Mutating a minibinder against a Phycisphaerales anti-sigma factor antagonist

The target was an anti-sigma factor antagonist from Phycisphaerales, or possibly one domain of it.

Target sequence: MAEANSGSLMVQHIGEAHVIEFMETNILDQIVIERIKEQMLGVIEKAGHPKILISFENVKHISSAMLGTLMAVNKAVKAAKGELRLCSIDKNLMEVFKLTRLDKVLKIHKNPQAALDPKFVGG

Starting binder: SESIDDLYIRRFGELDNLANRIVKELGNITKLEKEQVIVGVKRVAAKVVFDGEPEDEDAVEKIRKAAGLTKKDMNEVVNLVLSFLTEVKKKLQ

Backbone model:
Amino acid sequence: MAEANSGSLMVQHIGEAHVIEFMETNILDQIVIERIKEQMLGVIEKAGHPKILISFENVKHISSAMLGTLMAVNKAVKAAKGELRLCSIDKNLMEVFKLTRLDKVLKIHKNPQAALDPKFVGG
Amino acid sequence: SESIDDLYIRRFGELDNLANRIVKELGNITKLEKEQVIVGVKRVAAKVVFDGEPEDEDAVEKIRKAAGLTKKDMNEVVNLVLSFLTEVKKKLQ
Repeated sequence: MAEANSGSLMVQHIGEAHVIEFMETNILDQIVIERIKEQMLGVIEKAGHPKILISFENVKHISSAMLGTLMAVNKAVKAAKGELRLCSIDKNLMEVFKLTRLDKVLKIHKNPQAALDPKFVGG
Repeated sequence: SESIDDLYIRRFGELDNLANRIVKELGNITKLEKEQVIVGVKRVAAKVVFDGEPEDEDAVEKIRKAAGLTKKDMNEVVNLVLSFLTEVKKKLQ
């Protein structure tokens, strides 16, 4: 499945990597966030050793519920012996990651080009 | 013992519950007003980071008013964030 679109996320395959993009600028609605969580965990569950890149391109605000969801996804990826990377976090959102020390816990790259290196994408 | 991932899941969950409770207390508010409260809670949390006290009381008061938070609710957000960051700092040592 080269791509999937369920209204909240767009998922692509690039080599072995699953590249996930958000369809909304403000990710604040609890129903939307629960759907996102189910979708991300579903991708992880189906892969053997998931390589997941989450792009925050054009995302301006996320709630604490979405930050909690990111940590649940991180936990699930680690349990599956995979790798989670983030990219394209703007200056204002990055301040939240730095203040909560998430930048020390999560692997954050500037953009997809930096995040999708040969080791991550596979051969 | 609790992993760093579980600590974050728990503490972000607590902050989300607090934000939802504050939104519910406001009653009949528009979708836009609900989003402003959620963003405002996050902005207050971001402002409270240093030394456990707000550095600029005027700036914090402006954020509180813009978000529609009572002083009581703001104090709850501040206390929760300070406790949260204290745990994170200890866990990352």

Every structure and binding outcome here came from computation, and none was measured experimentally.

Round 1 combined S3->D, D5->V and Y8->L in the starting binder, the initial reference, and predicted binding was far weaker. On helix 1, D5 had hydrogen-bonded to target N74 and paired with target K78, while Y8 had lain against target M71, T100 and L102. Loop residue S3 had no consistent partner. The variant could not be placed reliably, so losing the carboxylate and the aromatic ring was only a plausible explanation.

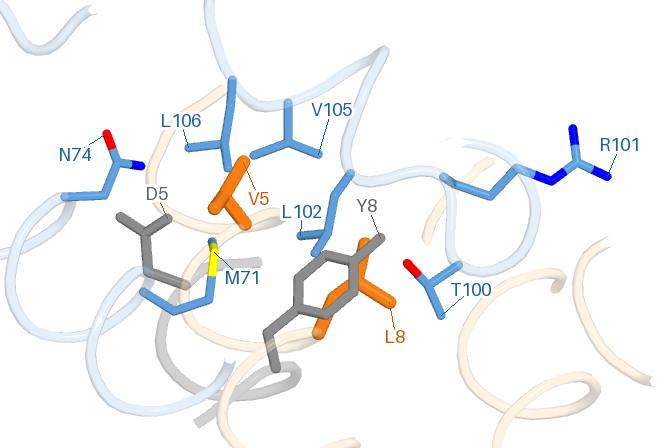
D5->V and Y8->L overlaid on the reference pose near target M71, N74, T100 and L102, with old side chains gray, new ones orange and target residues blue. In every panel, a dashed line is a polar contact in that particular model; the text counts only contacts that most of the models share.

In round 2, D6->F, V39->A and V88->F were together predicted to be very damaging. Binder D6 had formed a salt bridge with target K75, V39 on helix 2 had touched target H61, and V88 on helix 4 had rested against target R101. Phenylalanine cannot replace a charge pair and needs more room than valine, but no trustworthy complex emerged to show what mattered.

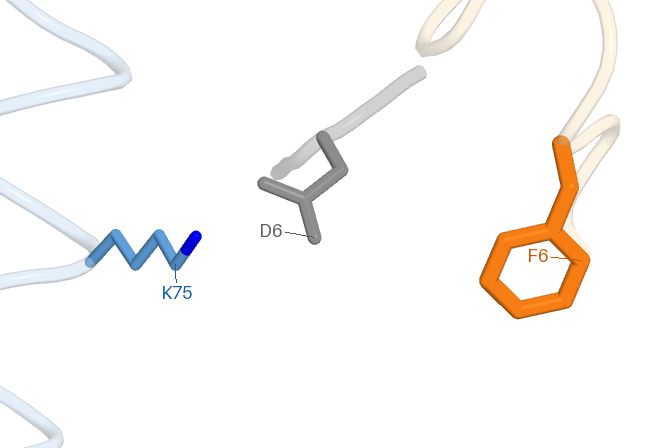
D6->F overlaid on the reference pose beside target K75.

Round 3 tried A46->V on helix 2, which left predicted affinity about level. The alanine had only grazed target L99, and the larger valine made fuller contact with it. That extra hydrophobic packing apparently added little, and the reference kept alanine.

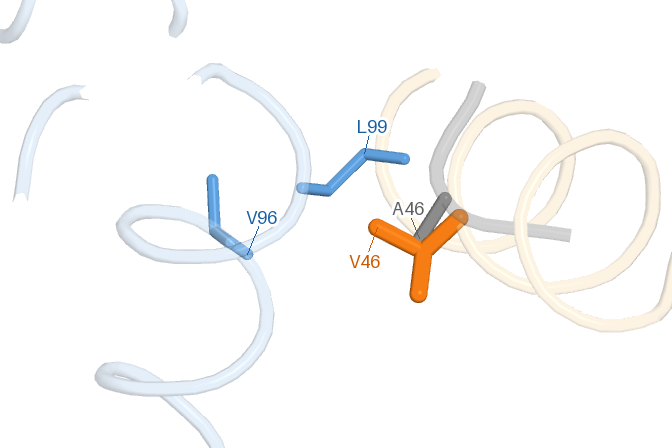
A46->V with target V96 and L99.

With V88->K in round 4, predicted affinity fell sharply. The valine had offered a small nonpolar surface to target R101. Lysine would bring a positive charge close to that arginine, so repulsion was a reasonable inference, although the variant's placement was too uncertain to confirm it. Size could also have mattered, since the earlier phenylalanine here was larger than valine too.

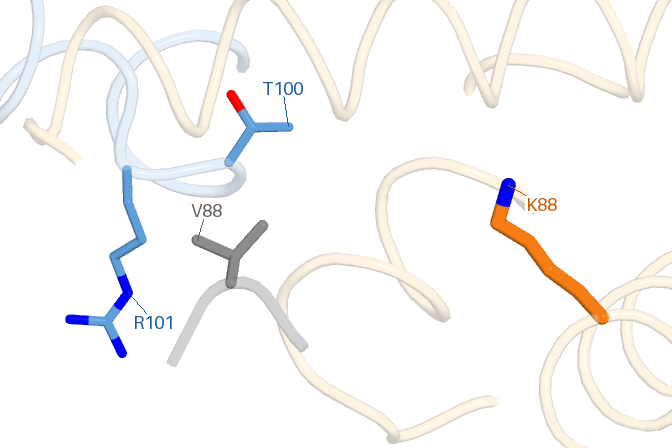
V88->K superimposed on the reference pose near target T100 and R101.

Round 5 made L85->V on helix 4, and it was predicted to be tolerated, without a gain that would carry it forward. Leucine had brushed target L99 and T100, whereas valine brushed only L99. Elsewhere, binder F84 met target T100, binder L92 reached target V105, and binder Y8 gained a hydrogen bond to the backbone of target R101. Those adjustments may have offset the shorter side chain.

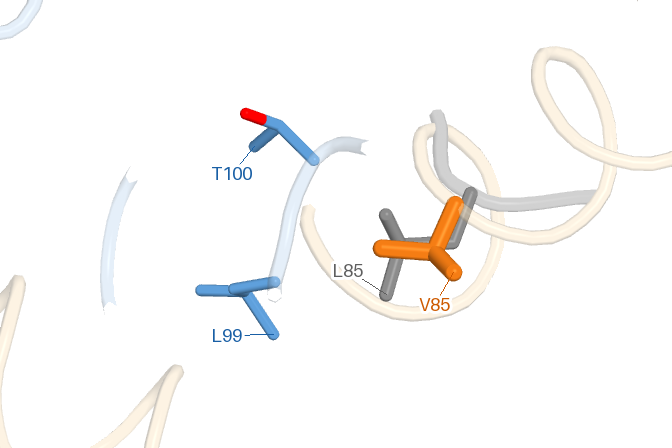
L85->V with target L99 and T100.

Y8->W was the only mutation in round 6, and the modelled interface deteriorated badly. Tyrosine had done double duty, fitting its ring among target M71, T100 and L102 while hydrogen-bonding to the T100 backbone. The variant had no dependable binding geometry. Tryptophan is bulkier and holds its hydrogen-bond donor elsewhere, which suggested that this site needed tyrosine's particular shape.

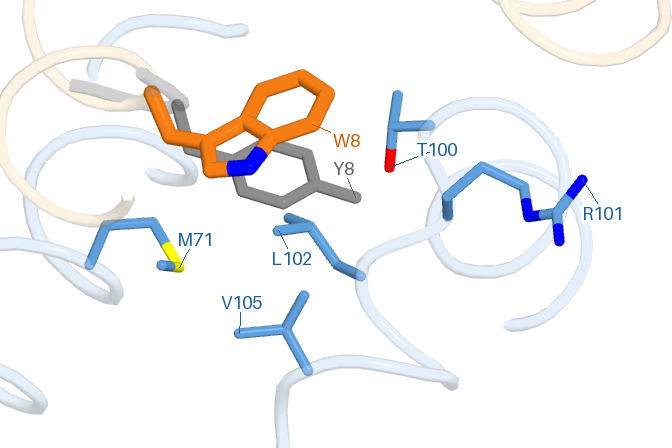
Y8->W among target M71, T100, L102 and V105.

Round 7 introduced D5->Q, and predicted binding was much weaker. Glutamine lay against target M71 and K75, but the hydrogen bond to target N74 and the salt bridge to target K78 were gone. Binder D6 also stopped packing against target K75, and binder F12 lost target M71. A short acidic side chain seemed to suit this lysine-bearing stretch better than a longer neutral amide.

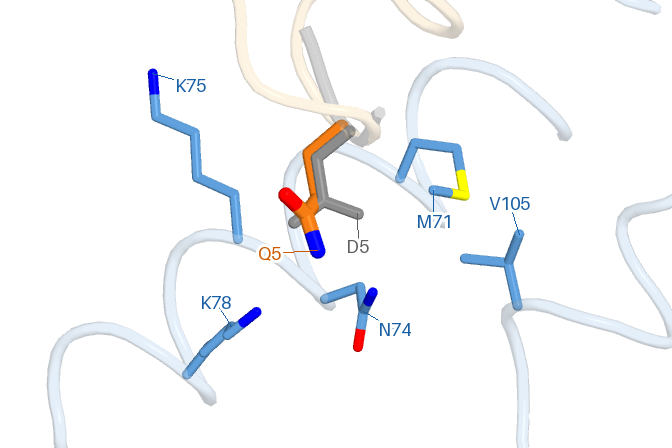
D5->Q with target M71, N74, K75 and K78.

Round 8 put I38->W on helix 2, and predicted affinity rose substantially. Isoleucine had sat against target S63, while tryptophan only skimmed target S64. Nearby, binder K42 gained packing against target L99 and T100. The ring's own light contact did not explain so large a gain, though its bulk may have changed how helix 2 was seated. This variant became the reference.

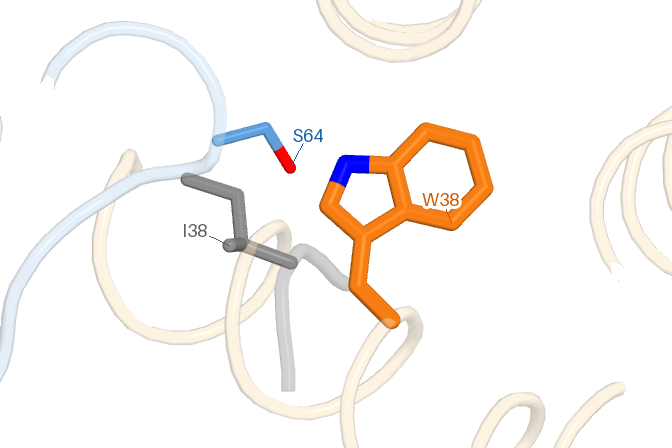
I38->W near target S64, with the old binder overlaid on the new pose.

Round 9 added D5->S, L85->V and L92->Y to that reference, a combination expected to reduce affinity severely. Binder L85 had been touching target T100, and L92 had been touching target R101. No reliable arrangement was found for the variant. Serine could not keep the D5 salt bridge to target K78, making it a likely contributor given round 7, but the helix 4 mutations could not be cleared.

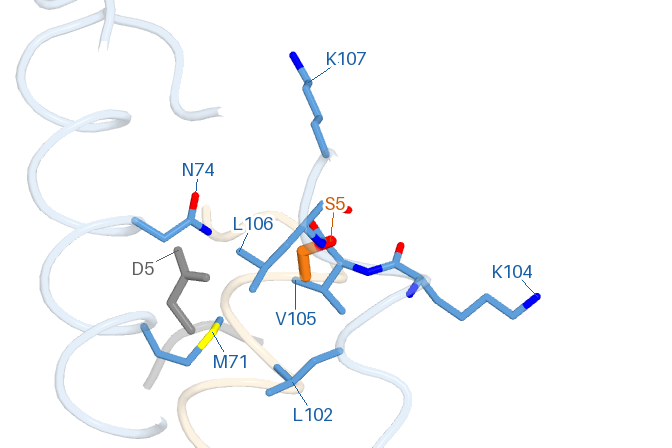
D5->S overlaid on the reference pose near target M71, N74 and V105.

After L32->N, W38->N and F50->V in round 10, the modelled interface deteriorated greatly. Binder L32 had covered target L28 and H61, W38 had skimmed target S64, and F50 had leaned on target R101. None of their replacements held a lasting contact, and binder K42 shifted from target L99 toward I62 and S63. Stripping large nonpolar side chains from helix 2 probably cost it support, although their separate shares were unknown.

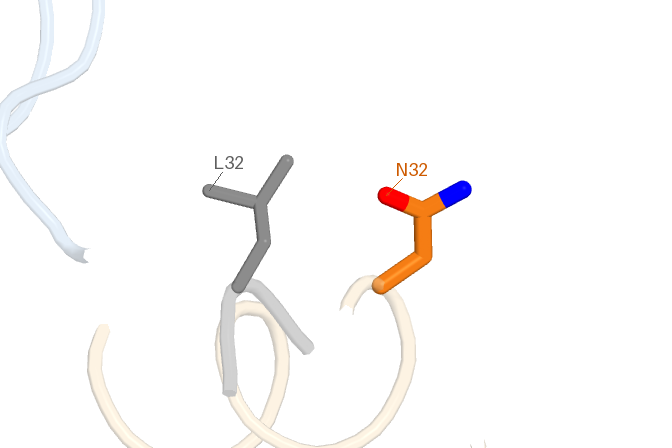
L32->N with the old binder overlaid on the new pose and no target residue close enough to draw.

Round 11 brought together I4->V, Y8->E and K31->L, and predicted affinity fell steeply. In the reference, I4 touched target V105, and K31 contacted target L28 and formed a salt bridge with target D29. The variant's contacts were too uncertain to read. Glutamate would put a charge in the largely nonpolar site that had held Y8, a plausible penalty that fitted the earlier sensitivity of this position.

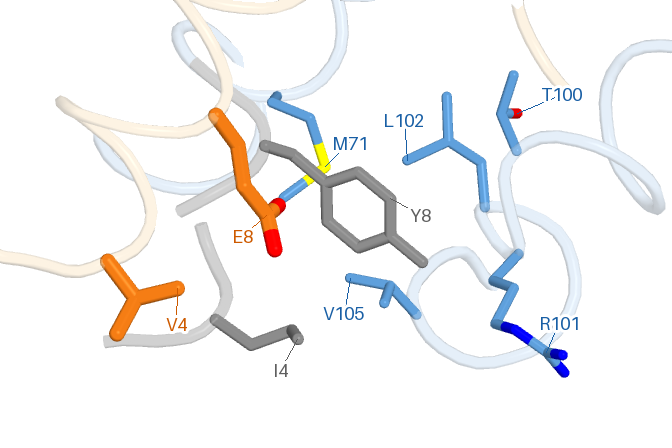
Y8->E and I4->V with target M71, T100, L102 and V105.

K31->E, Q36->E and F50->W followed in round 12, with predicted binding essentially unchanged. Binder E31 still touched target L28 but lost the salt bridge to target D29, and E36 gave up a faint contact with target H61. W50 stayed against target R101 and added a hydrogen bond to the backbone of target L99, while binder V88 lost its contact with that arginine. Gains and losses may have cancelled, and the reference stood.

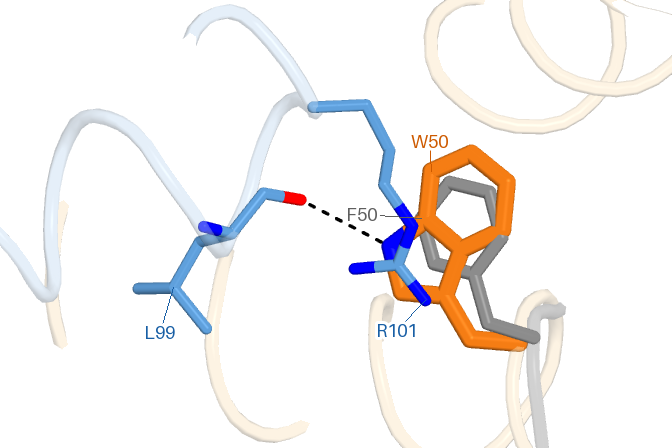
F50->W beside target L99 and R101.

Round 13 changed helix 1 with D5->Q, D6->W and I9->M, which was predicted to be highly damaging. The aspartates had paired with target K78 and K75, and I9 had fitted against target M71 and A72. The variant had no credible docking position. D5->Q alone had already been costly in round 7, so this said little about the other mutations.

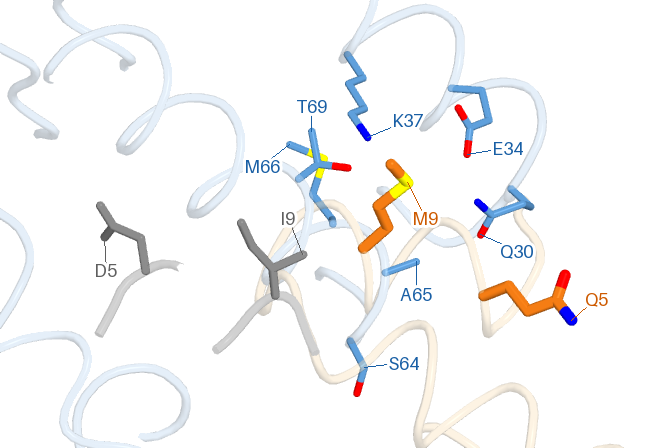
D5->Q and I9->M overlaid on the reference pose, with target residues including Q30, S64, A65 and T69.

For E35->D, R43->L and L92->M in round 14, predicted binding was far weaker. The shorter D35 kept target L28 but no longer reached target S63 or hydrogen-bonded to the S64 backbone. L43 lost the arginine's salt bridge to target E95 and its packing against target L99, whereas M92 still met target R101. Binder L32 and K42 shed contacts too, pointing to helix 2 as the likelier source of the loss.

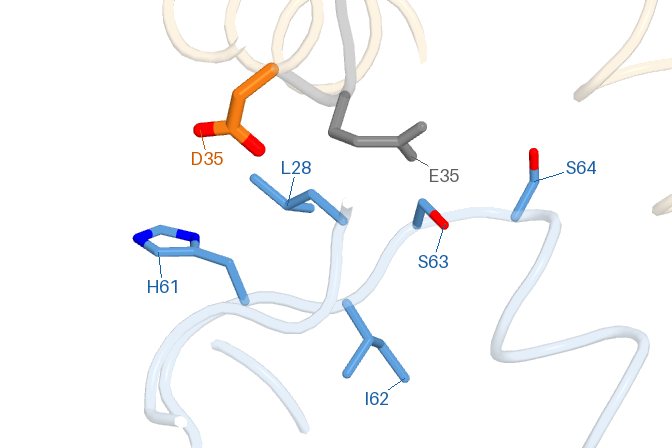
E35->D with target L28, H61, I62, S63 and S64.

Round 15 used E35->Q, K42->Q and R43->M, and predicted affinity fell. Binder Q35 hydrogen-bonded to the backbone of target I62 instead of S64, and binder D16 gained a backbone hydrogen bond to target S64. Q42 and M43 both retained target L99, but their predecessors' contacts with target T100 and E95 disappeared. As in round 14, the missing R43 salt bridge was a suspect, though it was not isolated.

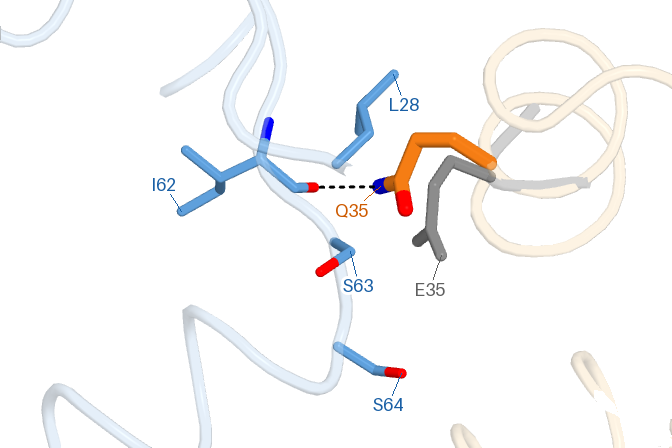
E35->Q with target L28, I62, S63 and S64.

In round 16, F12->L, D16->E and E35->Q were predicted to be tolerated, and the reference stayed as it was. Binder L12 kept target S64, L67 and G68 but fell short of T100 and L102. E16 still touched target A65, and Q35 again bonded to the backbone of target I62. The neutral result with Q35 present hinted that the decline in round 15 owed more to binder positions 42 or 43.

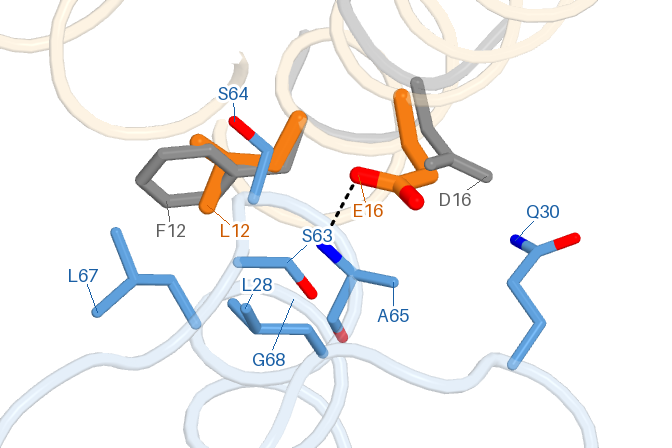
F12->L and D16->E near target S64, A65, L67 and G68.

Round 17 made K34->M, K42->L and D73->E, and the modelled interface improved. Binder positions 34 and 73 had no persistent target contact before or after. L42 lay against target L99 and T100, as lysine had, plausibly covering that patch without the cost of partly burying a charge. Binder L15, D16 and W38 gained contacts with target S64, while binder K31 left target L28 and D29 and binder Y8 left target V105. No mutation could be credited alone, and all three entered the reference.

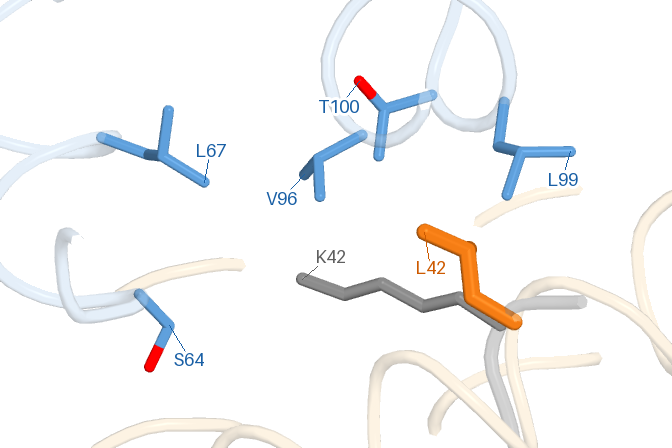
K42->L with target L67, V96, L99 and T100.

Round 18 tested F50->W by itself, and predicted affinity barely moved. Tryptophan again kept target R101 and hydrogen-bonded to the backbone of target L99. Binder L42 and A46 gained packing against target V96 and L99, respectively, but binder F12 lost target T100 and binder V88 lost target R101. The added hydrogen bond looked like part of an even trade, so phenylalanine stayed.

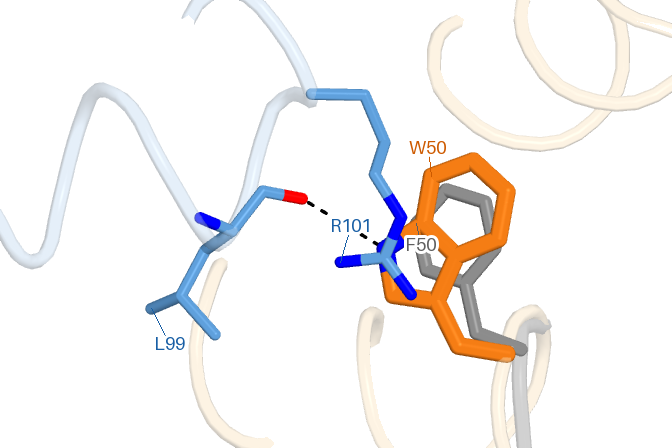
F50->W with target L99 and R101.

The best design was the one from round 17, carrying K34->M, I38->W, K42->L and D73->E. Its predicted binding was much stronger than that of the starting binder, and its interface was modelled with confidence.

Final binder: SESIDDLYIRRFGELDNLANRIVKELGNITKLEMEQVWVGVLRVAAKVVFDGEPEDEDAVEKIRKAAGLTKKEMNEVVNLVLSFLTEVKKKLQ

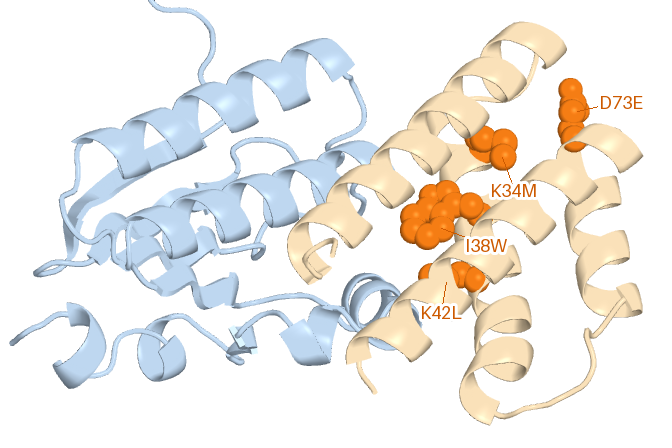
The whole final complex, with the target pale blue, the binder pale orange and side chains that differ from the start shown as orange spheres.

On binder helix 1, the predictions favored aspartate at position 5 for target N74 and K78, and tyrosine at position 8 for target M71, T100 and L102. Single mutations supported both preferences. An acid at position 6 facing target K75, and the nonpolar I4 and I9, fitted the contacts but were only changed in combinations. Binder position 12 accepted either phenylalanine or, in one combination, leucine against target L67 and G68.

On helix 2, the predictions most clearly favored tryptophan at position 38, which ended up against target S64 and L67. With less certainty, they favored leucine at 42 over target L99 and T100, arginine at 43 for target E95, leucine at 32 by target L28 and H61, and glutamate or glutamine at 35 to reach the target backbone. Around target R101, they favored an aromatic residue at binder position 50 and the uncharged V88 and L92 of helix 4.

The changes to avoid, by these predictions, were neutralizing binder D5, replacing Y8 even with tryptophan, placing lysine beside target R101, and removing the large nonpolar side chains of helix 2 together. Extra contact with target L99 from binder positions 46 or 50 was not in itself expected to enhance affinity.